# Fitting a Minibinder to the NUDIX Enzyme YjhB

An arginine reaches out from a helix of the target, ADP-ribose pyrophosphatase YjhB, a NUDIX family enzyme from Actinomycetes. Beside its positive charge run loops bearing glycines, small hydrophobic side chains and acidic residues.

Target sequence: MTTPEPFRPHVGVHLILVEAGKVLLLLRANTGFADGSWSVPGGCLDAGETLPEGAAREAREELGIVIDPADLTFAGLCHHADPDGQARIGVFFAATRWAGEPVNAEPTKCDKIDWFGLDDLPDDVVAYIRTGIDAFRRNETFTLDGWQDRRAA

Starting minibinder, 89 residues: SALEERAGRAFVERVDARGFPAPIREALNRDIVLEFARKVRRVVPDPEERRALFRLFLRQKAARAMGPGDPEGERAVEAIIEAFREYLQ

Here is the predicted structure of the unmutated complex.
């Protein structure tokens, strides 16, 4: 054994679904992370899919809607760290068209879905998700979140 | 495609011929249904997931047109599912 395994960061895909100036949010429940806070549709990238394909898959699983991956627009990347130093790469896609109407398709992990004004998000949105939505609004494609408390030894 | 042509003919035979109420015919016309079926077939690889998403879409449209659980809406949903059974496999 002569070479350490490369670091493999977690990659998340996230959807900013926009209709009439509003974004669709989900209220997290029973997920083990940030339960009781609002987030966007999304989840971990699976092996063997592209980033847009993963985003489209999460939309089907969580909302019961069908989005063509070609209709997804890159909306930015947030490289975020949680308080215990774990870091994730969150890739955001925006969409304004899809087939079907969103429903809460995973009710065991989501208490409800609802539409909020892009300029009027609820107070309790997951921090890096809020960062990603705000960056989308400002047309900023790269952001950092949660890195300000890294300490030199 | 031949598969799409067969689904279209099945829709005429099983849905158009039934004379469903106008709100149903408008909400679930052939073009609307086929556009969704094409997308789900193209995007969703698993046939069981295809059928589940198709049923959800149809029920949402029928409920909006006739109210939740309306017998004519439910009959239309089942007729359309049957017309597209082969297409979504």
């Amino acid at each position: 054994m002569t070479t350490p395994e490369p670091f493999r960061p977690h990659v998340g895909v996230h959807l900013i679904l926009v209709e009439a100036g509003k974004v669709l949010l989900l209220l997290r429940a029973n997920t083990g992370f940030a339960d009781g806070s609002w987030s966007v549709p999304g989840g971990c990238l699976d092996a063997g899919e592209t980033l847009p394909e993963g985003a489209a898959r999460e939309a089907r699983e969580e909302l019961g809607i069908v989005i063509d991956p070609a209709d997804l627009t890159f909306a930015g990347l947030c490289h975020h760290a949680d308080p215990d130093g774990q870091a994730r790469i969150g890739v955001f896609f925006a969409a304004t068209r899809w087939a079907g109407e969103p429903v809460n398709a995973e009710p065991t992990k989501c208490d409800k879905i609802d539409w909020f004004g892009l300029d009027d998000l609820p107070d309790d949105v997951v921090a890096y998700i809020r960062t990603g939505i705000d960056a989308f609004r400002r047309n900023e494609t790269f952001t950092l979140d949660g890195w300000q408390d890294r300490r030199a030894a | 495609s031949a598969l799409e042509e067969r689904a279209g003919r099945a829709f005429v035979e099983r849905v158009d011929a039934r004379g469903f109420p106008a709100p149903i015919r408008e909400a679930l016309n052939r073009d609307i249904v086929l556009e969704f079926a094409r997308k789900v077939r193209r995007v969703v690889p698993d046939p069981e997931e295809r059928r589940a998403l198709f049923r959800l879409f149809l029920r949402q449209k029928a409920a909006r047109a006739m109210g939740p659980g309306d017998p004519e809406g439910e009959r239309a949903v089942e007729a359309i599912i049957e017309a597209f059974r082969e297409y979504l496999q």

All structures and binding effects described here come from computation, not from measurement.

That arginine, target Arg60, forms a salt bridge with Glu49 on the binder's helix 4, which continues past target Gly64, Val103 and Glu101. The binder's helix 3 lies over target Val66, Pro69 and Ala99, and its Arg42 pairs with target Asp68. Each design below is made from, and compared with, the working design, meaning the best so far.

## Helix 4 and the loop before it

The first design changes binder leucine 53 to methionine and leucine 56 to arginine. Both leucines touch target Gly64, while Leu53 also meets target Arg60 and Leu56 meets target Val103. Predicted affinity falls sharply, and the binder can no longer be placed reliably. A charge beside a valine, or a more flexible chain at 53, may spoil the fit, but the effects cannot be separated.

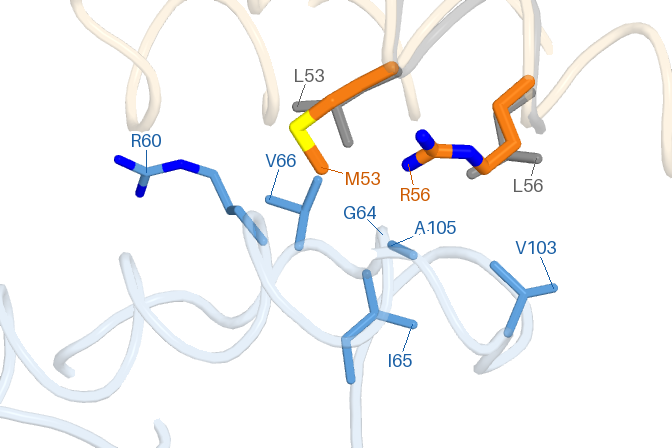
Binder leucine 53 to methionine and leucine 56 to arginine, with old side chains gray, new ones orange, and target residues including Arg60, Gly64 and Val103 blue. Here and below, any dashes link polar atoms that lie close in one sampled model; only those that persist from model to model count as bonds in the text.

Again from the starting sequence, binder glutamate 49, the salt-bridge partner of target Arg60, becomes glutamine. The result is a large predicted loss, with no dependable model of the complex. Glutamine has nearly the same shape but is neutral, which suggests that the charge itself matters.

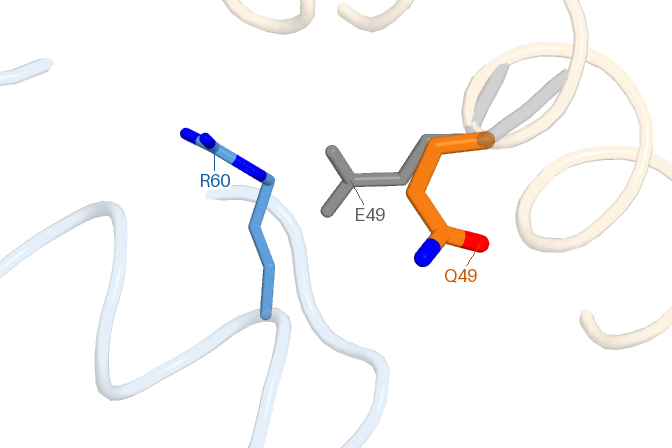
Binder glutamate 49 to glutamine, overlaid on the earlier pose beside target Arg60.

In the binder's loop, valine 44 to isoleucine alters another neighbour of target Arg60. Computed binding goes down steeply. The binding position becomes uncertain, and the contacts do not explain why one extra carbon costs so little space yet matters so much; the same question of room arises at position 56.

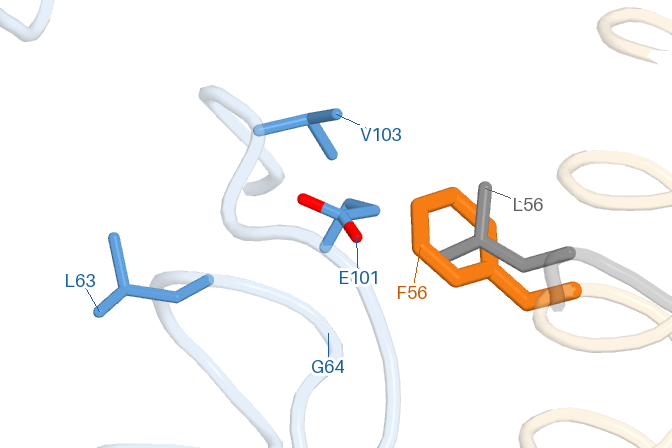
Binder leucine 56 to phenylalanine, with target Leu63, Gly64, Glu101 and Val103.



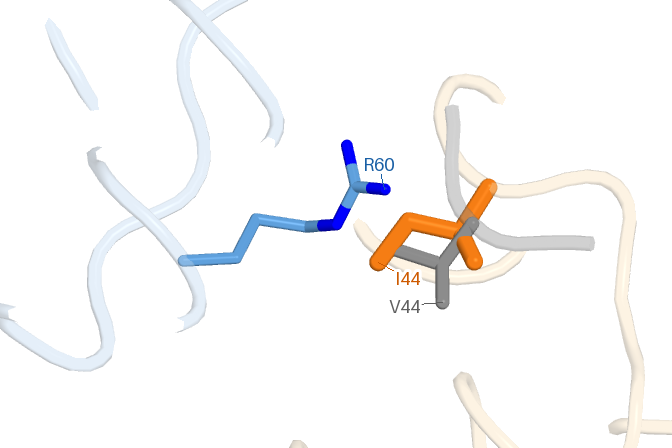
Binder valine 44 to isoleucine, with target Arg60.

## Helix 3 over target Val66 and Ala99

The starting sequence is still the working design when binder lysine 39, which rests against target Val66, is changed to glutamate. Predicted affinity rises greatly, and the edit is carried forward. Glu39 touches target Ala99 instead. Binder Phe36 now reaches target Gly100, binder Leu56 leaves target Gly64, and binder Gln60 trades its hydrogen bond to the backbone of target Glu101 for contact with Val103. No new salt bridge appears, so the benefit may come from a resettling of the interface.

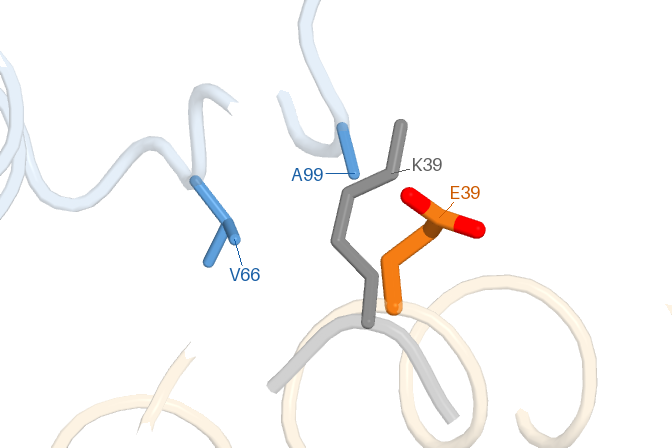
Binder lysine 39 to glutamate, with target Val66 and Ala99.

The next edit is binder phenylalanine 36 to leucine, replacing a ring that covers target Val66, Ala99 and Gly100. This design is a far poorer predicted binder, with no well-defined placement. Leucine is also hydrophobic, so that property alone appears insufficient.

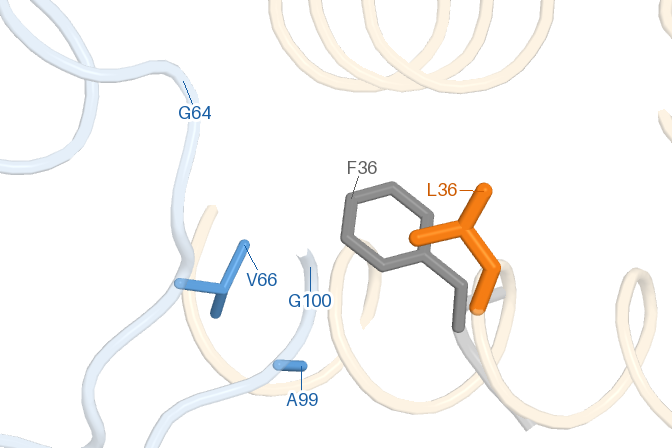
Binder phenylalanine 36 to leucine, overlaid on the earlier pose near target Val66, Ala99 and Gly100.

Another design combines binder glutamate 35 to aspartate with phenylalanine 36 to isoleucine. Unlike the neighbouring ring, Glu35 makes no lasting contact with the target. A large predicted loss follows, and the complex is uncertain. Removing the ring is the likelier cause, although aspartate, a poorer helix former than glutamate, may contribute.

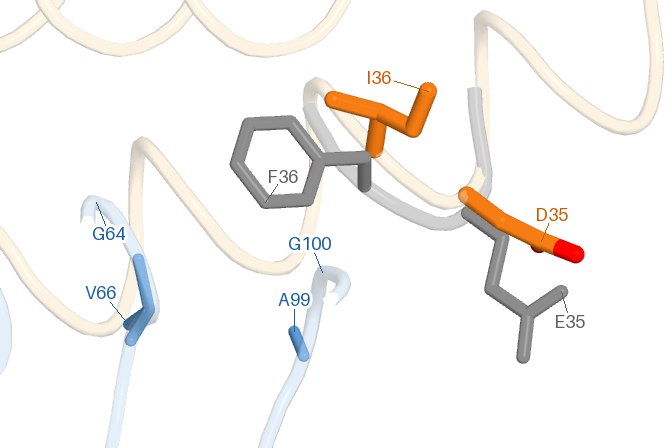
Binder glutamate 35 to aspartate and phenylalanine 36 to isoleucine, overlaid on the earlier pose near target Val66, Ala99 and Gly100.

Binder phenylalanine 36 to valine, made alone, puts a short branched side chain over the same patch. The design is expected to be a much weaker binder, and its contacts cannot be assigned. A broad, flat ring probably covers the shallow surface of alanine and glycine in a way that smaller aliphatic groups cannot. Phe36 stays.

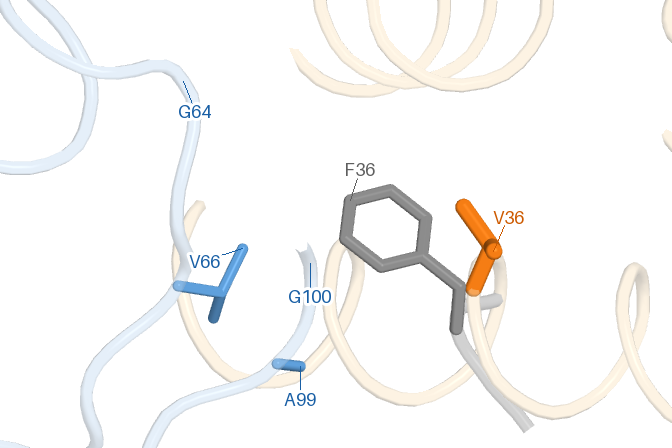
Binder phenylalanine 36 to valine, overlaid on the earlier pose near target Val66, Ala99 and Gly100.

## The target loop from Ala99 to Val103

On helix 4, binder phenylalanine 57 to glutamine replaces another ring that touches target Gly100. Computed binding goes up, and this becomes the working design. Gln57 keeps the Gly100 contact and adds hydrogen bonds to the backbone of target Gly64 and Glu101. Loops often leave backbone groups unpaired, and an amide can satisfy them where a phenyl ring cannot, which plausibly explains the gain.

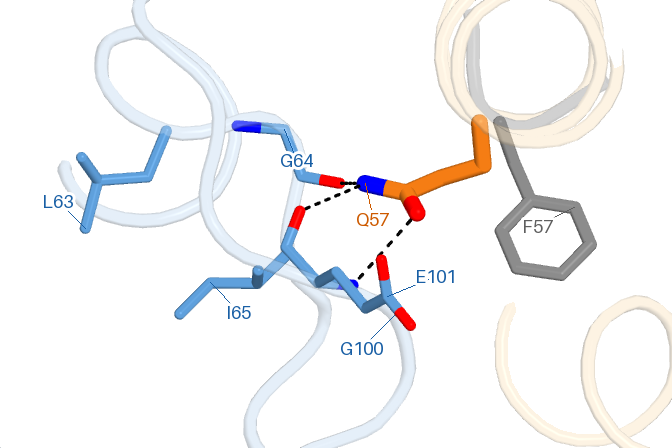
Binder phenylalanine 57 to glutamine, with target Gly64, Gly100 and Glu101.

The following design changes binder phenylalanine 36 to histidine and glutamate 39 to lysine. Both old residues touch target Ala99, and Phe36 also covers Val66 and Gly100. Predicted affinity falls a long way, leaving no trustworthy placement, and neither edit is kept. Histidine is smaller and more polar than phenylalanine, while lysine reverses an earlier gain, so either could be responsible.

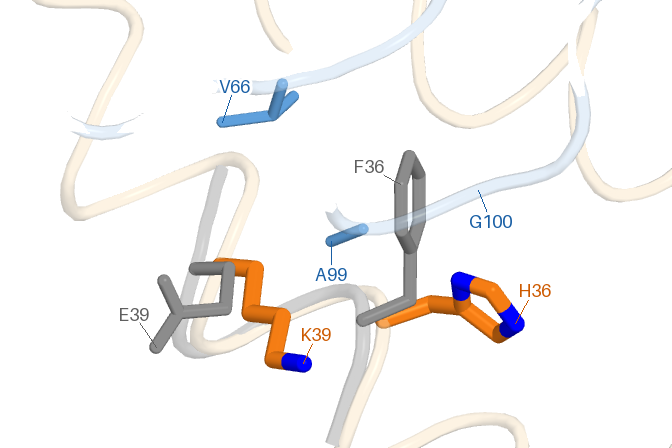
Binder phenylalanine 36 to histidine and glutamate 39 to lysine, overlaid on the earlier pose near target Val66, Ala99 and Gly100.

Next come binder glutamine 60 to histidine and lysine 61 to arginine. Gln60 lies against target Val103, whereas Lys61 has no consistent partner on the target. The pair brings a predicted gain and joins the working design. His60 touches target Val103 and Glu101 and hydrogen bonds to the latter, while Arg61 forms a salt bridge with the same glutamate. Binder Val44 loses contact with target Arg60. Fuller engagement of Glu101 is the likely benefit, though neither edit can be credited alone.

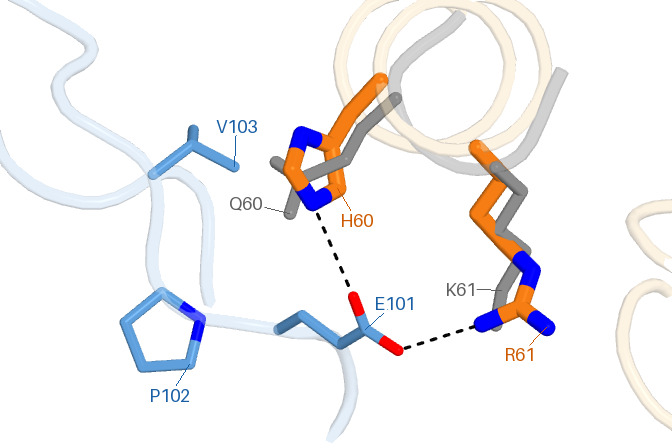
Binder glutamine 60 to histidine and lysine 61 to arginine, with target Glu101, Pro102 and Val103.

## The face of helix 4 and the surrounding scaffold

Binder alanine 2 to glycine edits a helix 1 residue with no regular target contact. Predicted affinity is about the same, so the edit is not adopted. Gly2 also stays clear of the target, and binder Val44 regains its contact with target Arg60 without evident benefit.

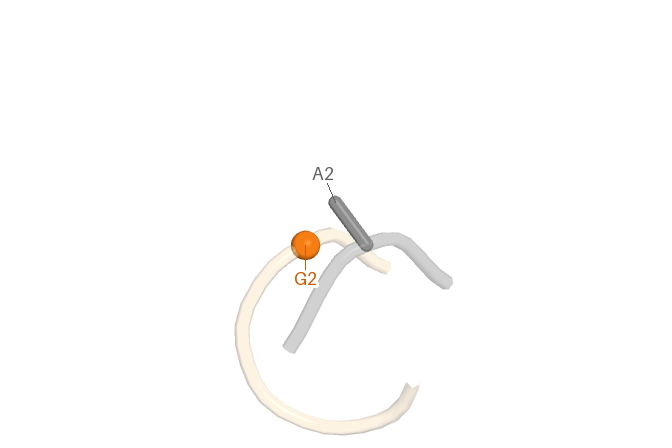
Binder alanine 2 to glycine, with no target residue close enough to show.

On helix 4, binder glutamate 49 to tyrosine is paired with leucine 53 to aspartate. Glu49 lies along target Arg60 in a salt bridge, and Leu53 touches target Arg60 and Gly64. Computed binding goes far down, and no reliable complex emerges. The design removes both a charge pair and a hydrophobic contact, and an acid one turn along the helix apparently cannot make up for them.

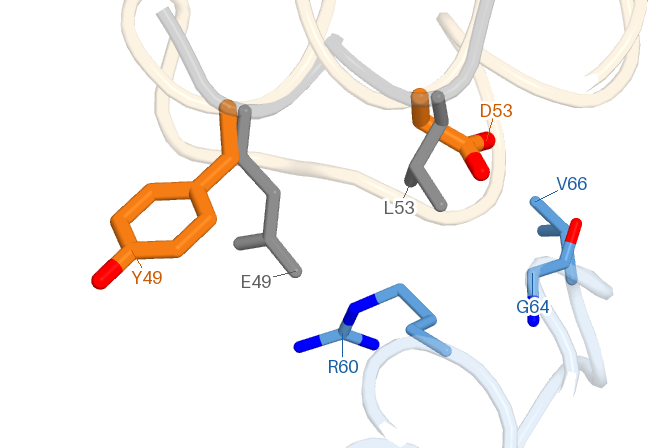
Binder glutamate 49 to tyrosine and leucine 53 to aspartate, overlaid on the earlier pose near target Arg60, Gly64 and Val66.

Binder glycine 8, which has no stable target contact on helix 1, next becomes serine. Computed binding holds roughly level, and the working design stands. The added hydroxyl finds no partner on the target.

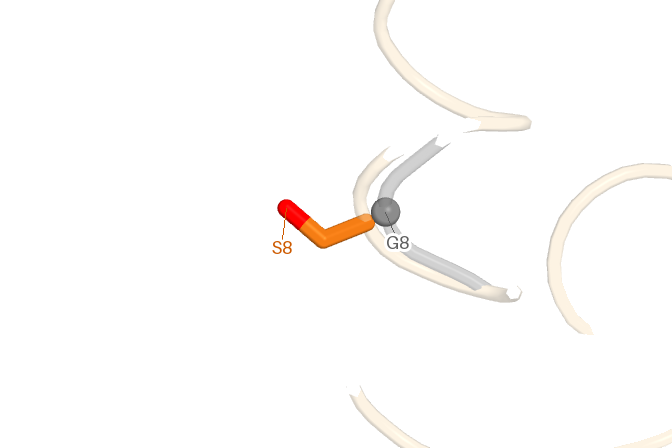
Binder glycine 8 to serine, with no target residue nearby.

In helix 5, binder glutamate 72 to aspartate shortens an acid that does not engage the target. There is no clear predicted gain or loss, and Glu72 is retained. Asp72 is likewise unengaged, although binder Val44 again touches target Arg60.

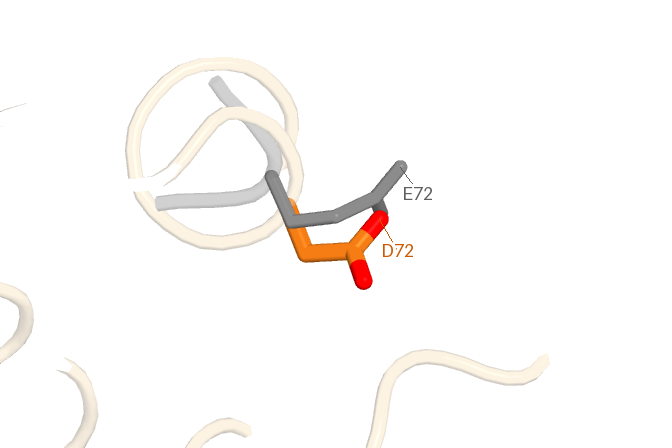
Binder glutamate 72 to aspartate, with no target residue in range.

Binder arginine 6 to alanine removes a helix 1 charge that has no persistent target partner. The design is expected to bind about as well as before and is set aside. Ala6 makes no contact either, which probably explains the indifference.

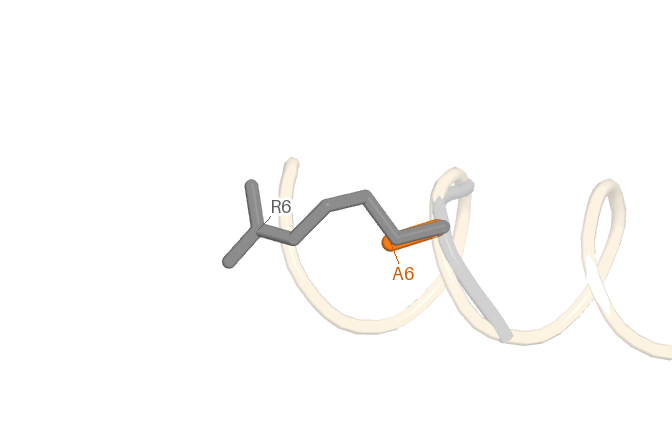
Binder arginine 6 to alanine, with no target residue near enough to draw.

Binder leucine 53 to arginine is then combined with glutamine 57 to valine. Leu53 meets target Arg60 and Gly64, while Gln57 touches target Gly100 and bonds to the backbone of Gly64 and Glu101. This is a much poorer predicted binder, and its position on the target is unresolved. Arginine may repel target Arg60, and valine's side chain cannot form hydrogen bonds, but their shares of the loss are unknown.

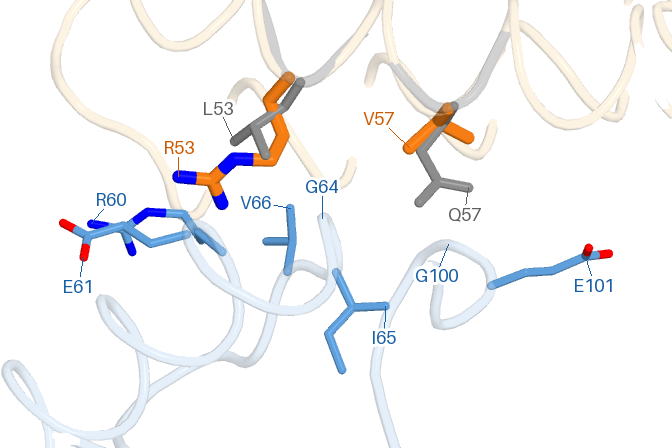
Binder leucine 53 to arginine and glutamine 57 to valine, with target Arg60, Gly64, Gly100 and Glu101.

## The whole interface

The best design carries lysine 39 to glutamate, phenylalanine 57 to glutamine, glutamine 60 to histidine and lysine 61 to arginine. Its predicted affinity is far above that of the start, and its interface is modelled with confidence.

Final sequence: SALEERAGRAFVERVDARGFPAPIREALNRDIVLEFAREVRRVVPDPEERRALFRLQLRHRAARAMGPGDPEGERAVEAIIEAFREYLQ

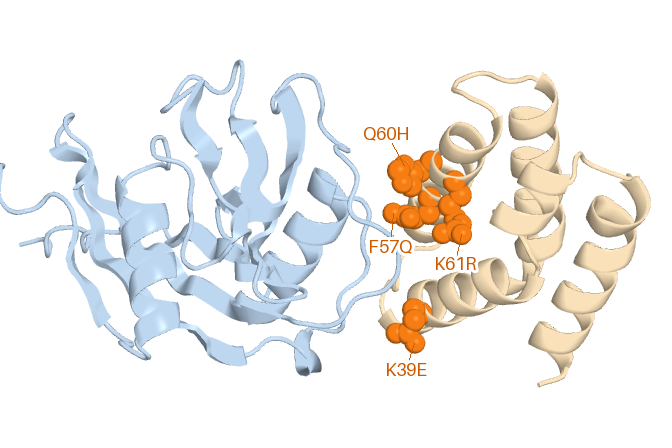
The final complex, with the target pale blue, the binder pale orange and side chains that differ from the start as orange spheres.

The predictions favor closely fitted hydrophobic residues flanked by complementary charges. Binder position 36 suits a phenyl ring over target Val66, Ala99 and Gly100, and leucines at 53 and 56 cover target Arg60, Gly64 and Val103. Target Arg60 calls for an acid at binder position 49, while target Glu101 is met by binder His60, Arg61 and Arg64. An amide at binder position 57 links the target's loop backbones, and glutamate is preferred to lysine at 39. Binder Arg42 and Val43 meet target Asp68, though no edit tests them.

The predictions disfavor smaller side chains at 36, a neutral residue at 49, and extra bulk at 44 or 56: leucine 56 to phenylalanine, made alone on the starting sequence just before the edit at 44, gives a large predicted loss and no reliable complex, perhaps by crowding target Gly64 and Val103. Charges at 53 or 56 also look unfavorable, although they appear only in paired edits. The edits in helices 1 and 5 leave computed binding essentially unchanged.